The starting design is a nanobody set against nuclear transport factor 2 from Dictyostelium.

Target: MQSVDPQVVGVGKQFVEHYYGIFDSNRAGLTQIYQQQTTLTWEGKFLSGADAIVKHIVELPFQQTNRKINSIDCQQTYQPGIMITVTGTLIIDGEAKNQLKFVQVFNLASNNGSFLLINDFFRLVLD

Starting nanobody: QVQLVESGGGLVQPGGSLRLSCAASGFTLSNHRMSWVRQAPGEGFEWVSSISTSGSTEDGDSAKGRFTTSRDDAKNTLYLQMSNLQPEDTGVYYCATLILARPGVFRYSWGQGTQVTVSS

Modelled complex:
Amino acid sequence: MQSVDPQVVGVGKQFVEHYYGIFDSNRAGLTQIYQQQTTLTWEGKFLSGADAIVKHIVELPFQQTNRKINSIDCQQTYQPGIMITVTGTLIIDGEAKNQLKFVQVFNLASNNGSFLLINDFFRLVLD
Amino acid sequence: QVQLVESGGGLVQPGGSLRLSCAASGFTLSNHRMSWVRQAPGEGFEWVSSISTSGSTEDGDSAKGRFTTSRDDAKNTLYLQMSNLQPEDTGVYYCATLILARPGVFRYSWGQGTQVTVSS
């Protein structure tokens, strides 16, 4: 059978839903997820460490977000860990005209049943 | 403290039905995608089904058409309704999710499980 291990997919999807639950409800709470070794590239801007990353996200020019997830793809990595690619639509401040397609990539490192966010890439998909 | 407690298992005849429950405490179920997994004697874990925070479900091949996963976020409880049970459904059933154990550290967590036995 040629398929990704369902347990890998399960963990990846559970992370994504947890992450966006915090982001869309109270993004300052992302201090619970980002660590000192985590890097984020947000629309080409490189940020390193939890403080810089969370500050950037909190200071984004909007009050609330909602999103519709279109796809979540997961693969085990040799680190070991899980690479996760998410596509979807982001709705800014409840306005339909502010619907933005996005892609986000998370790289989780794993060790003895624990998972940590190491790399994060966020990009709006523009025409 | 985070806990997941599965219940509702038992002995049933082939073709029978059971409803499993998973009571969550120490965290808010509504913020978590939840899964049911099972382990048959002498075998590895098999994914049974998952339910998103919005209530959308995904079922494994063994569950399609026979099992229904639901959530009651007000009661902090996950359910698995099983019908037309067969001997190959015998095993220990667990609910599972990814829990933030401490800042930046996630752990995949499940309870003690509940035994389902389908005897021919």

Nothing here is measured in a lab: structures and outcomes alike come from computer prediction. Numbering runs sequentially along each chain, not by an antibody scheme.

The nanobody sits across a helical face of the target. Binder R33, S35, T53 and E58, from CDR1 and CDR2, meet a polar row formed by the target's K13, Q14 and E17. CDR3 covers the greasier surface alongside, with L98 and F106 both against the target's F15, and its backbone pairs with the target strand at F115.

## Round 1: S52R, P103R and Y108D

Binder S52, in CDR2, grazes the target's E17. In CDR3, P103 grazes the target's Q32 and Q35, and Y108 lies against its V11. The variant looks like a better predicted binder than the starting design and becomes the running best.

R52 now rests on the target's E17, while R103 lies against Q32 and hydrogen-bonds to the T31 backbone. D108 keeps the V11 contact and pairs its backbone with the target's G113. Binder G104 and W110 also reach the target's Q35 and Q7, respectively. CDR3 seems better seated, but no single edit can take the credit.

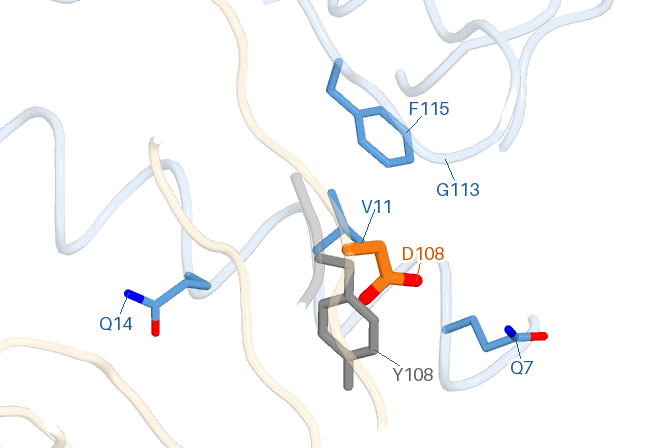
Y108D beside the target's Q7, V11, Q14, G113 and F115, with the old side chain gray, the new one orange and target residues blue. These views use one predicted model apiece and draw its polar contacts as dashes; the text goes by what most predictions agree on, which may be fewer bonds.

## Round 2: R33Y

Binder R33, in CDR1, stretches across the target's K13, Q14 and E17, forming a salt bridge with E17 but sitting close to the like charge of K13. With R33Y, the predicted hold on the target tightens, and the edit is kept.

Y33 covers the same stretch without a charge. Binder H32 and L98 now engage the target's H18 and T53 gains a hydrogen bond to E17, although R52 eases off E17 and F106 off F115. Relief of the repulsion from K13, together with a broad ring to lie on, probably outweighs the lost salt bridge.

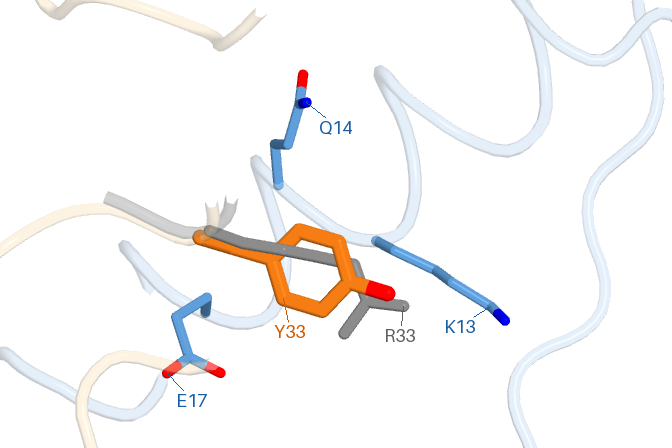
R33Y with the target's K13, Q14 and E17.

## Round 3: N31S, R102S, R103G and R107K

Binder N31 and R102 have no lasting contact with the target. R103 touches the target's T31 and Q32, and R107 hydrogen-bonds to its S114. In this variant, predicted recognition of the target is better, and all four edits carry forward.

S31 and S102 remain out of contact, and K107 only skims the target's G113 and S114. The backbone hydrogen bond to the target's Q35 passes from binder G104 to G103. With side-chain contacts lost, the gain is not obvious from the interface; a more flexible, less positive loop tip may settle more easily.

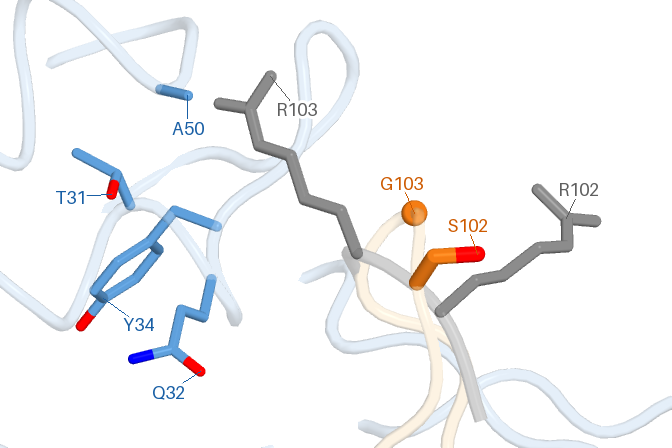
R103G and R102S with the target's T31, Q32, Y34 and A50.

## Round 4: T97N, G104L, F106L and K107N

All four edits fall in CDR3. T97 lightly touches the target's Q14, G104 lies near its Q32, I33, Q35, F115 and L116, and K107 skims G113 and S114. F106 nestles among the target's F15, H18, I33 and F115. The variant looks like a far worse predicted binder than the running best and is dropped.

The model finds no reliable placement, so there are no new contacts to read. Losing the ring at 106 and crowding position 104 are both plausible causes.

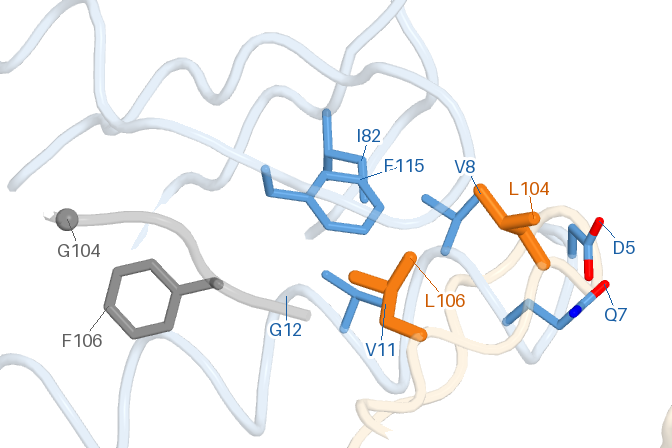
F106L and G104L, with the variant laid onto the earlier design's pose, and the target's D5, Q7, V8, V11, G12, I82 and F115.

## Round 5: S35Q, E58P and L100S

Binder S35 hydrogen-bonds to the target's Q14, E58 forms a salt bridge with K13, and L100 brushes H18, I22, Q32 and I33. With these edits, the predicted hold loosens sharply, and none is kept.

The nanobody no longer docks convincingly. Glutamine may be too long for the space serine fills, and proline gives up the charge pairing and could distort the binder's backbone. Their separate costs are unknown.

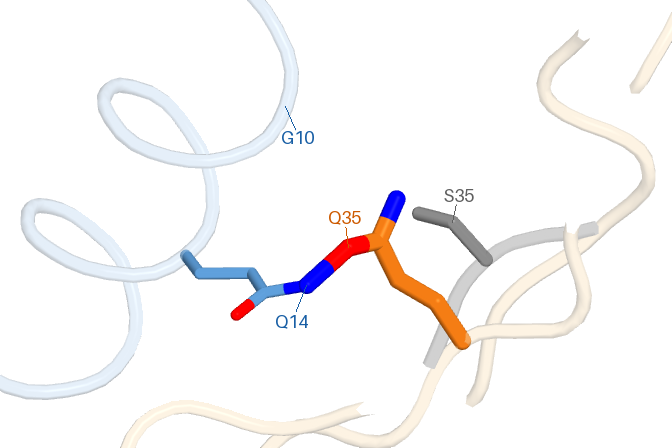
S35Q with the target's G10 and Q14.

## Round 6: Y33F, S54Y and K107R

Binder Y33 covers the target's K13, Q14 and E17, S54 grazes E17, and K107 sits loosely by G113 and S114. Predicted recognition is much poorer, so the running best stands.

F33 covers the same residues and adds a backbone hydrogen bond to the target's Q14, binder R52 gains a salt bridge to E17, and Y54 and R107 stay peripheral. These contacts do not explain the drop. The missing hydroxyl at 33 or the bulk at 54 could matter, but neither is tested alone.

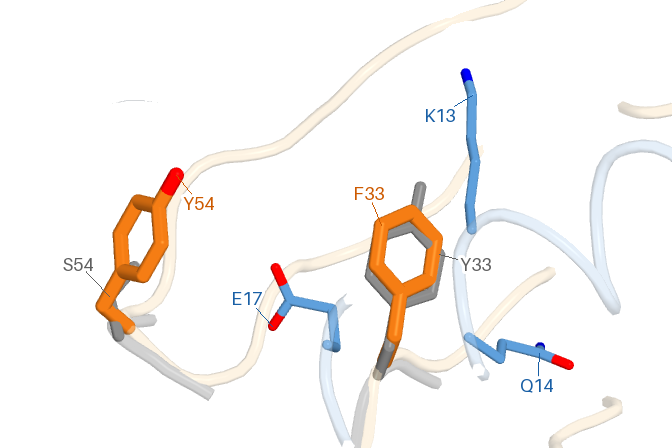
Y33F and S54Y with the target's K13, Q14 and E17.

## Round 7: T97S, G104N and V105Y

Binder T97 grazes the target's Q14, G104 lies close to the Q32 to Q35 stretch, and V105 leans on L116. The variant looks like a much weaker predicted binder than the running best and is set aside.

S97 and Y105 touch what their predecessors did. N104 hydrogen-bonds to the target's T31, Y34 and Q35 and presses against Q32 and I33, and binder L100 also meets Q32. More contact is evidently no guarantee: the loop may need glycine's backbone freedom at 104, though the other edits could be responsible.

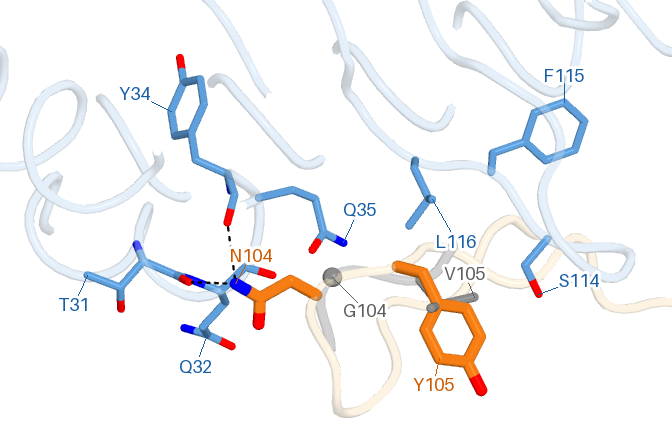
G104N and V105Y with the target's T31, Q32, Y34, Q35, S114, F115 and L116.

## Round 8: F106Q

Binder F106 fills the pocket lined by the target's F15, H18, I33 and F115, while its backbone pairs with F115. With F106Q, the predicted hold loosens drastically, and phenylalanine stays.

No dependable pose remains, and this time a single edit is responsible. A polar amide is probably a poor substitute for a flat, nonpolar ring in this largely hydrophobic pocket, which suggests that F106 anchors the complex.

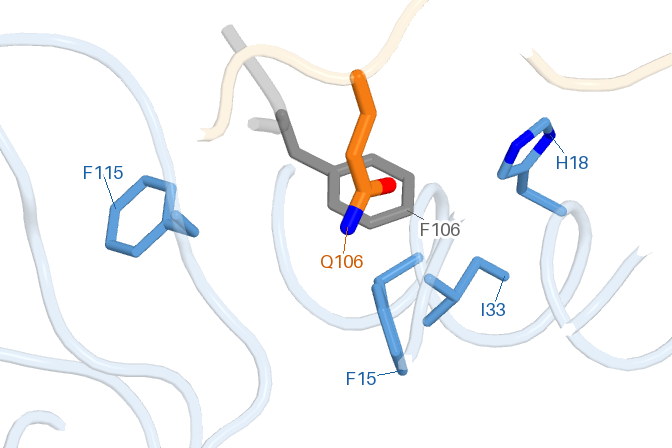
F106Q with the target's F15, H18, I33 and F115.

## Round 9: T97N, G104V and F106L

Binder T97 is again the residue grazing the target's Q14, G104 the one near Q32 and Q35, and F106 the pocket ring. Predicted recognition is far poorer, and the edits are discarded.

As in round 4, the model cannot place the nanobody with confidence. K107 is retained here, so its replacement is not needed for the collapse. Leucine may underfill the pocket, or branched valine may strain the turn, and T97N cannot be excluded.

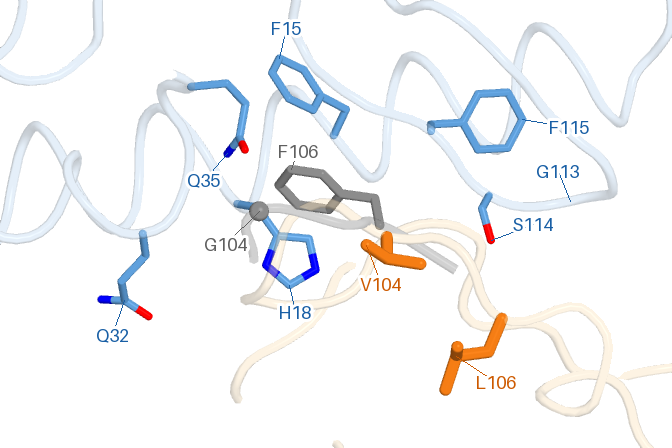
F106L and G104V, with the variant laid onto the earlier design's pose, and the target's F15, H18, Q32, Q35, G113, S114 and F115.

## Round 10: E58M, L98A and F106I

Binder E58 pairs with the target's K13, L98 covers V11, Q14 and F15, and F106 occupies the neighboring pocket. The variant looks like a far worse predicted binder than the running best, which stays in place.

M58 has no salt bridge, A98 falls short of the target's F15, and I106 keeps F15 and F115 but misses H18 and I33. Binder Y33 and T53 lose contacts with the target's E17, while V37 picks up P6. The nanobody seems to shift as its hydrophobic center shrinks and its charge pairing disappears.

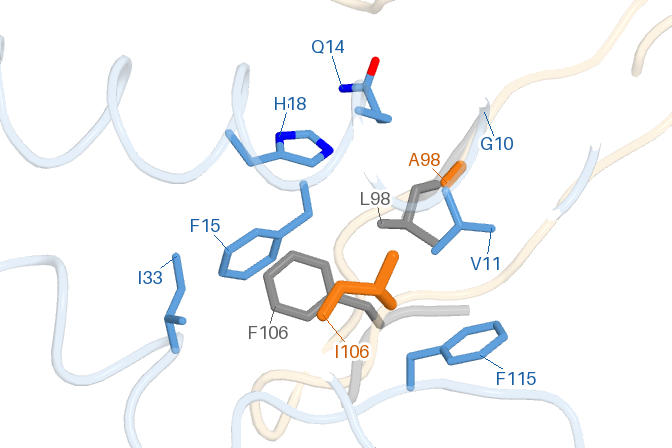
F106I and L98A with the target's G10, V11, Q14, F15, H18, I33 and F115.

## Round 11: I99Y

Binder I99, in CDR3, has only glancing contact with the target's H18. With I99Y, the predicted hold loosens, though less severely than in round 10, and isoleucine is retained.

Y99 gets no better purchase on H18, so the contacts offer no explanation. The β-branched isoleucine may help shape the loop next to L98.

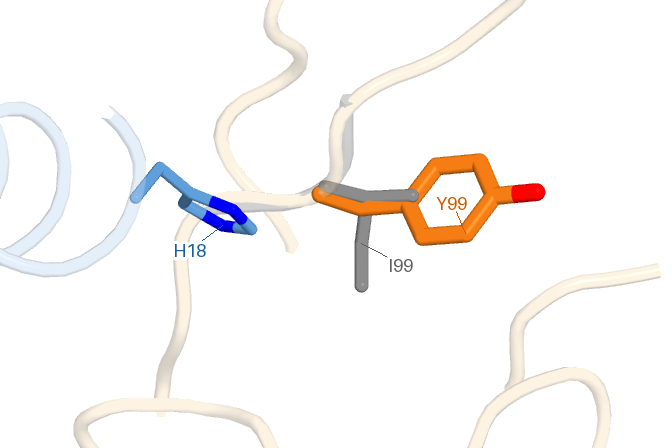
I99Y with the target's H18.

## Round 12: R52A, T97I and F106W

Binder R52 and T97 lightly touch the target's E17 and Q14, respectively, and F106 sits in its pocket. Predicted recognition is much poorer, and nothing carries forward.

No trustworthy pose emerges. Tryptophan is aromatic but may be too large for the pocket, although the accompanying edits leave that unproven.

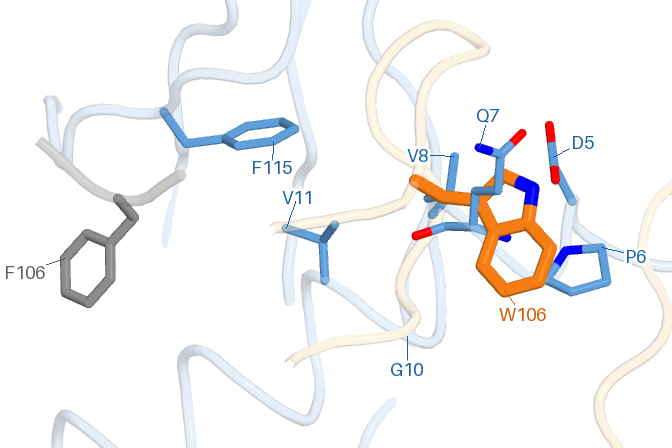
F106W, with the variant laid onto the earlier design's pose, and the target's D5, P6, Q7, V8, G10, V11 and F115.

## Round 13: G103P

Binder G103 makes a backbone hydrogen bond to the target's Q35, and this edit restores the starting residue. The variant looks like a far worse predicted binder than the running best, so glycine stays.

P103 merely brushes the target's Q32 and Q35, and binder V105 comes off L116. Proline lacks a backbone NH and restricts the turn, either of which could cost the hydrogen bond. That fits the earlier gains with arginine and then glycine here, both free of those limits.

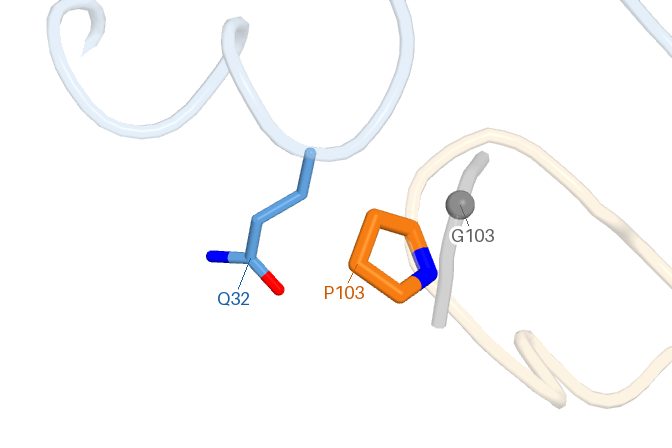
G103P with the target's Q32.

## Round 14: F106Y

This edit adds just a hydroxyl to binder F106, the ring among the target's F15, H18, I33 and F115. The predicted hold loosens greatly, and the edit is not kept.

Y106 retains those neighbors and hydrogen-bonds to the target's H18. Binder L100 gains contact with H18 and K107 with S114, but H32 and L98 both lose their hold on H18. The pocket probably cannot take a polar tip without disturbing its surroundings.

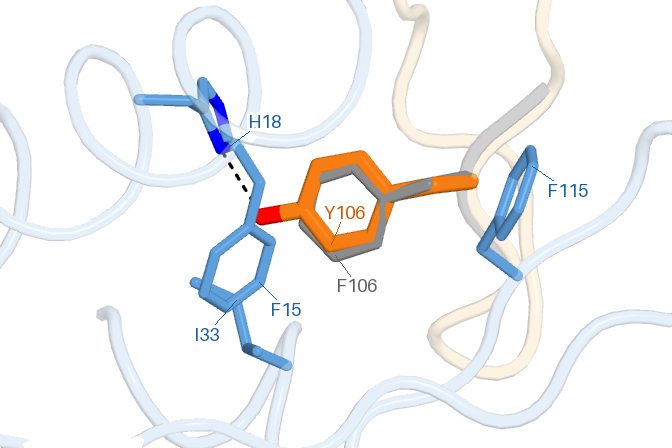
F106Y with the target's F15, H18, I33 and F115.

## Round 15: Y33K, S35T, A96R and F106L

Binder Y33 lies across the target's K13, Q14 and E17, S35 and the A96 backbone hydrogen-bond to Q14, and F106 fills the pocket. Predicted recognition is far poorer, and the running best is unchanged.

The model gives no credible docking. K33 would return a positive charge beside the target's K13, T35 and R96 could crowd Q14, and L106 removes the ring. Any of these might suffice.

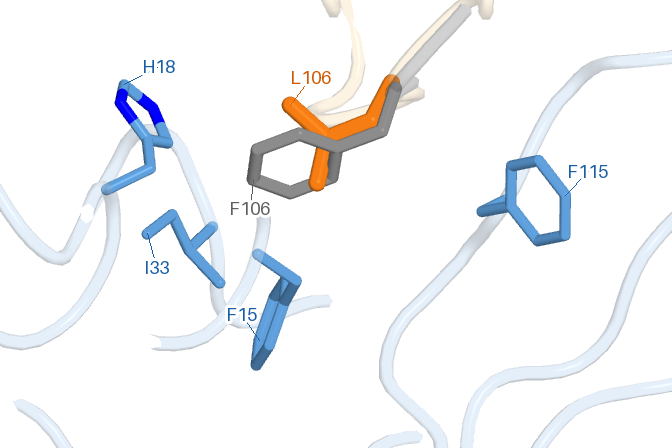
F106L with the target's F15, H18, I33 and F115.

## The final design and what the target wants

The best design overall comes from round 3 and carries N31S, R33Y, S52R, R102S, P103G, R107K and Y108D. It is predicted to bind far better than the start, with a confidently modelled interface.

Final nanobody: QVQLVESGGGLVQPGGSLRLSCAASGFTLSSHYMSWVRQAPGEGFEWVSSIRTSGSTEDGDSAKGRFTTSRDDAKNTLYLQMSNLQPEDTGVYYCATLILASGGVFKDSWGQGTQVTVSS

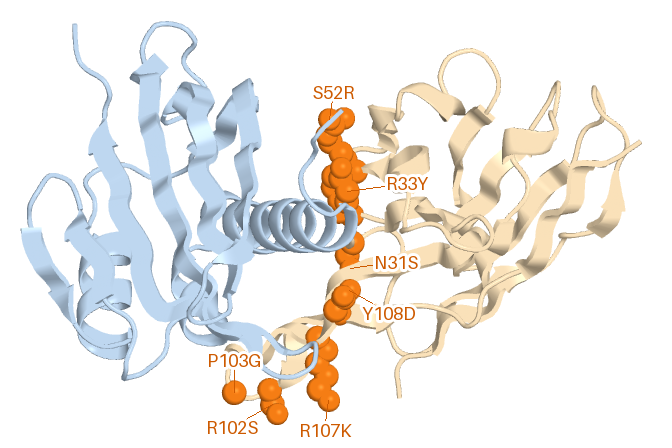
The whole final complex, with the target pale blue, the binder pale orange and side chains that differ from the start as orange spheres.

The predictions favor phenylalanine at binder position 106, in the pocket formed by the target's F15, H18, I33 and F115. Glutamine and tyrosine each do badly alone, and leucine, isoleucine and tryptophan appear only in poor combinations. Binder L98 and V105 extend the nonpolar contact to the target's V11, F15 and L116, while the backbones of G103, F106 and D108 fasten CDR3 to Q35, F115 and G113.

Along the target's polar row, the predictions favor neutral tyrosine over arginine at binder position 33. The best design also keeps acidic E58 opposite K13, small S35 and A96 beside Q14, and T53 bonded to E17, though these are never tested singly. They argue against proline at binder position 103 and tyrosine at 99 and, less certainly, against any side chain at 104 or added bulk around the target's Q14.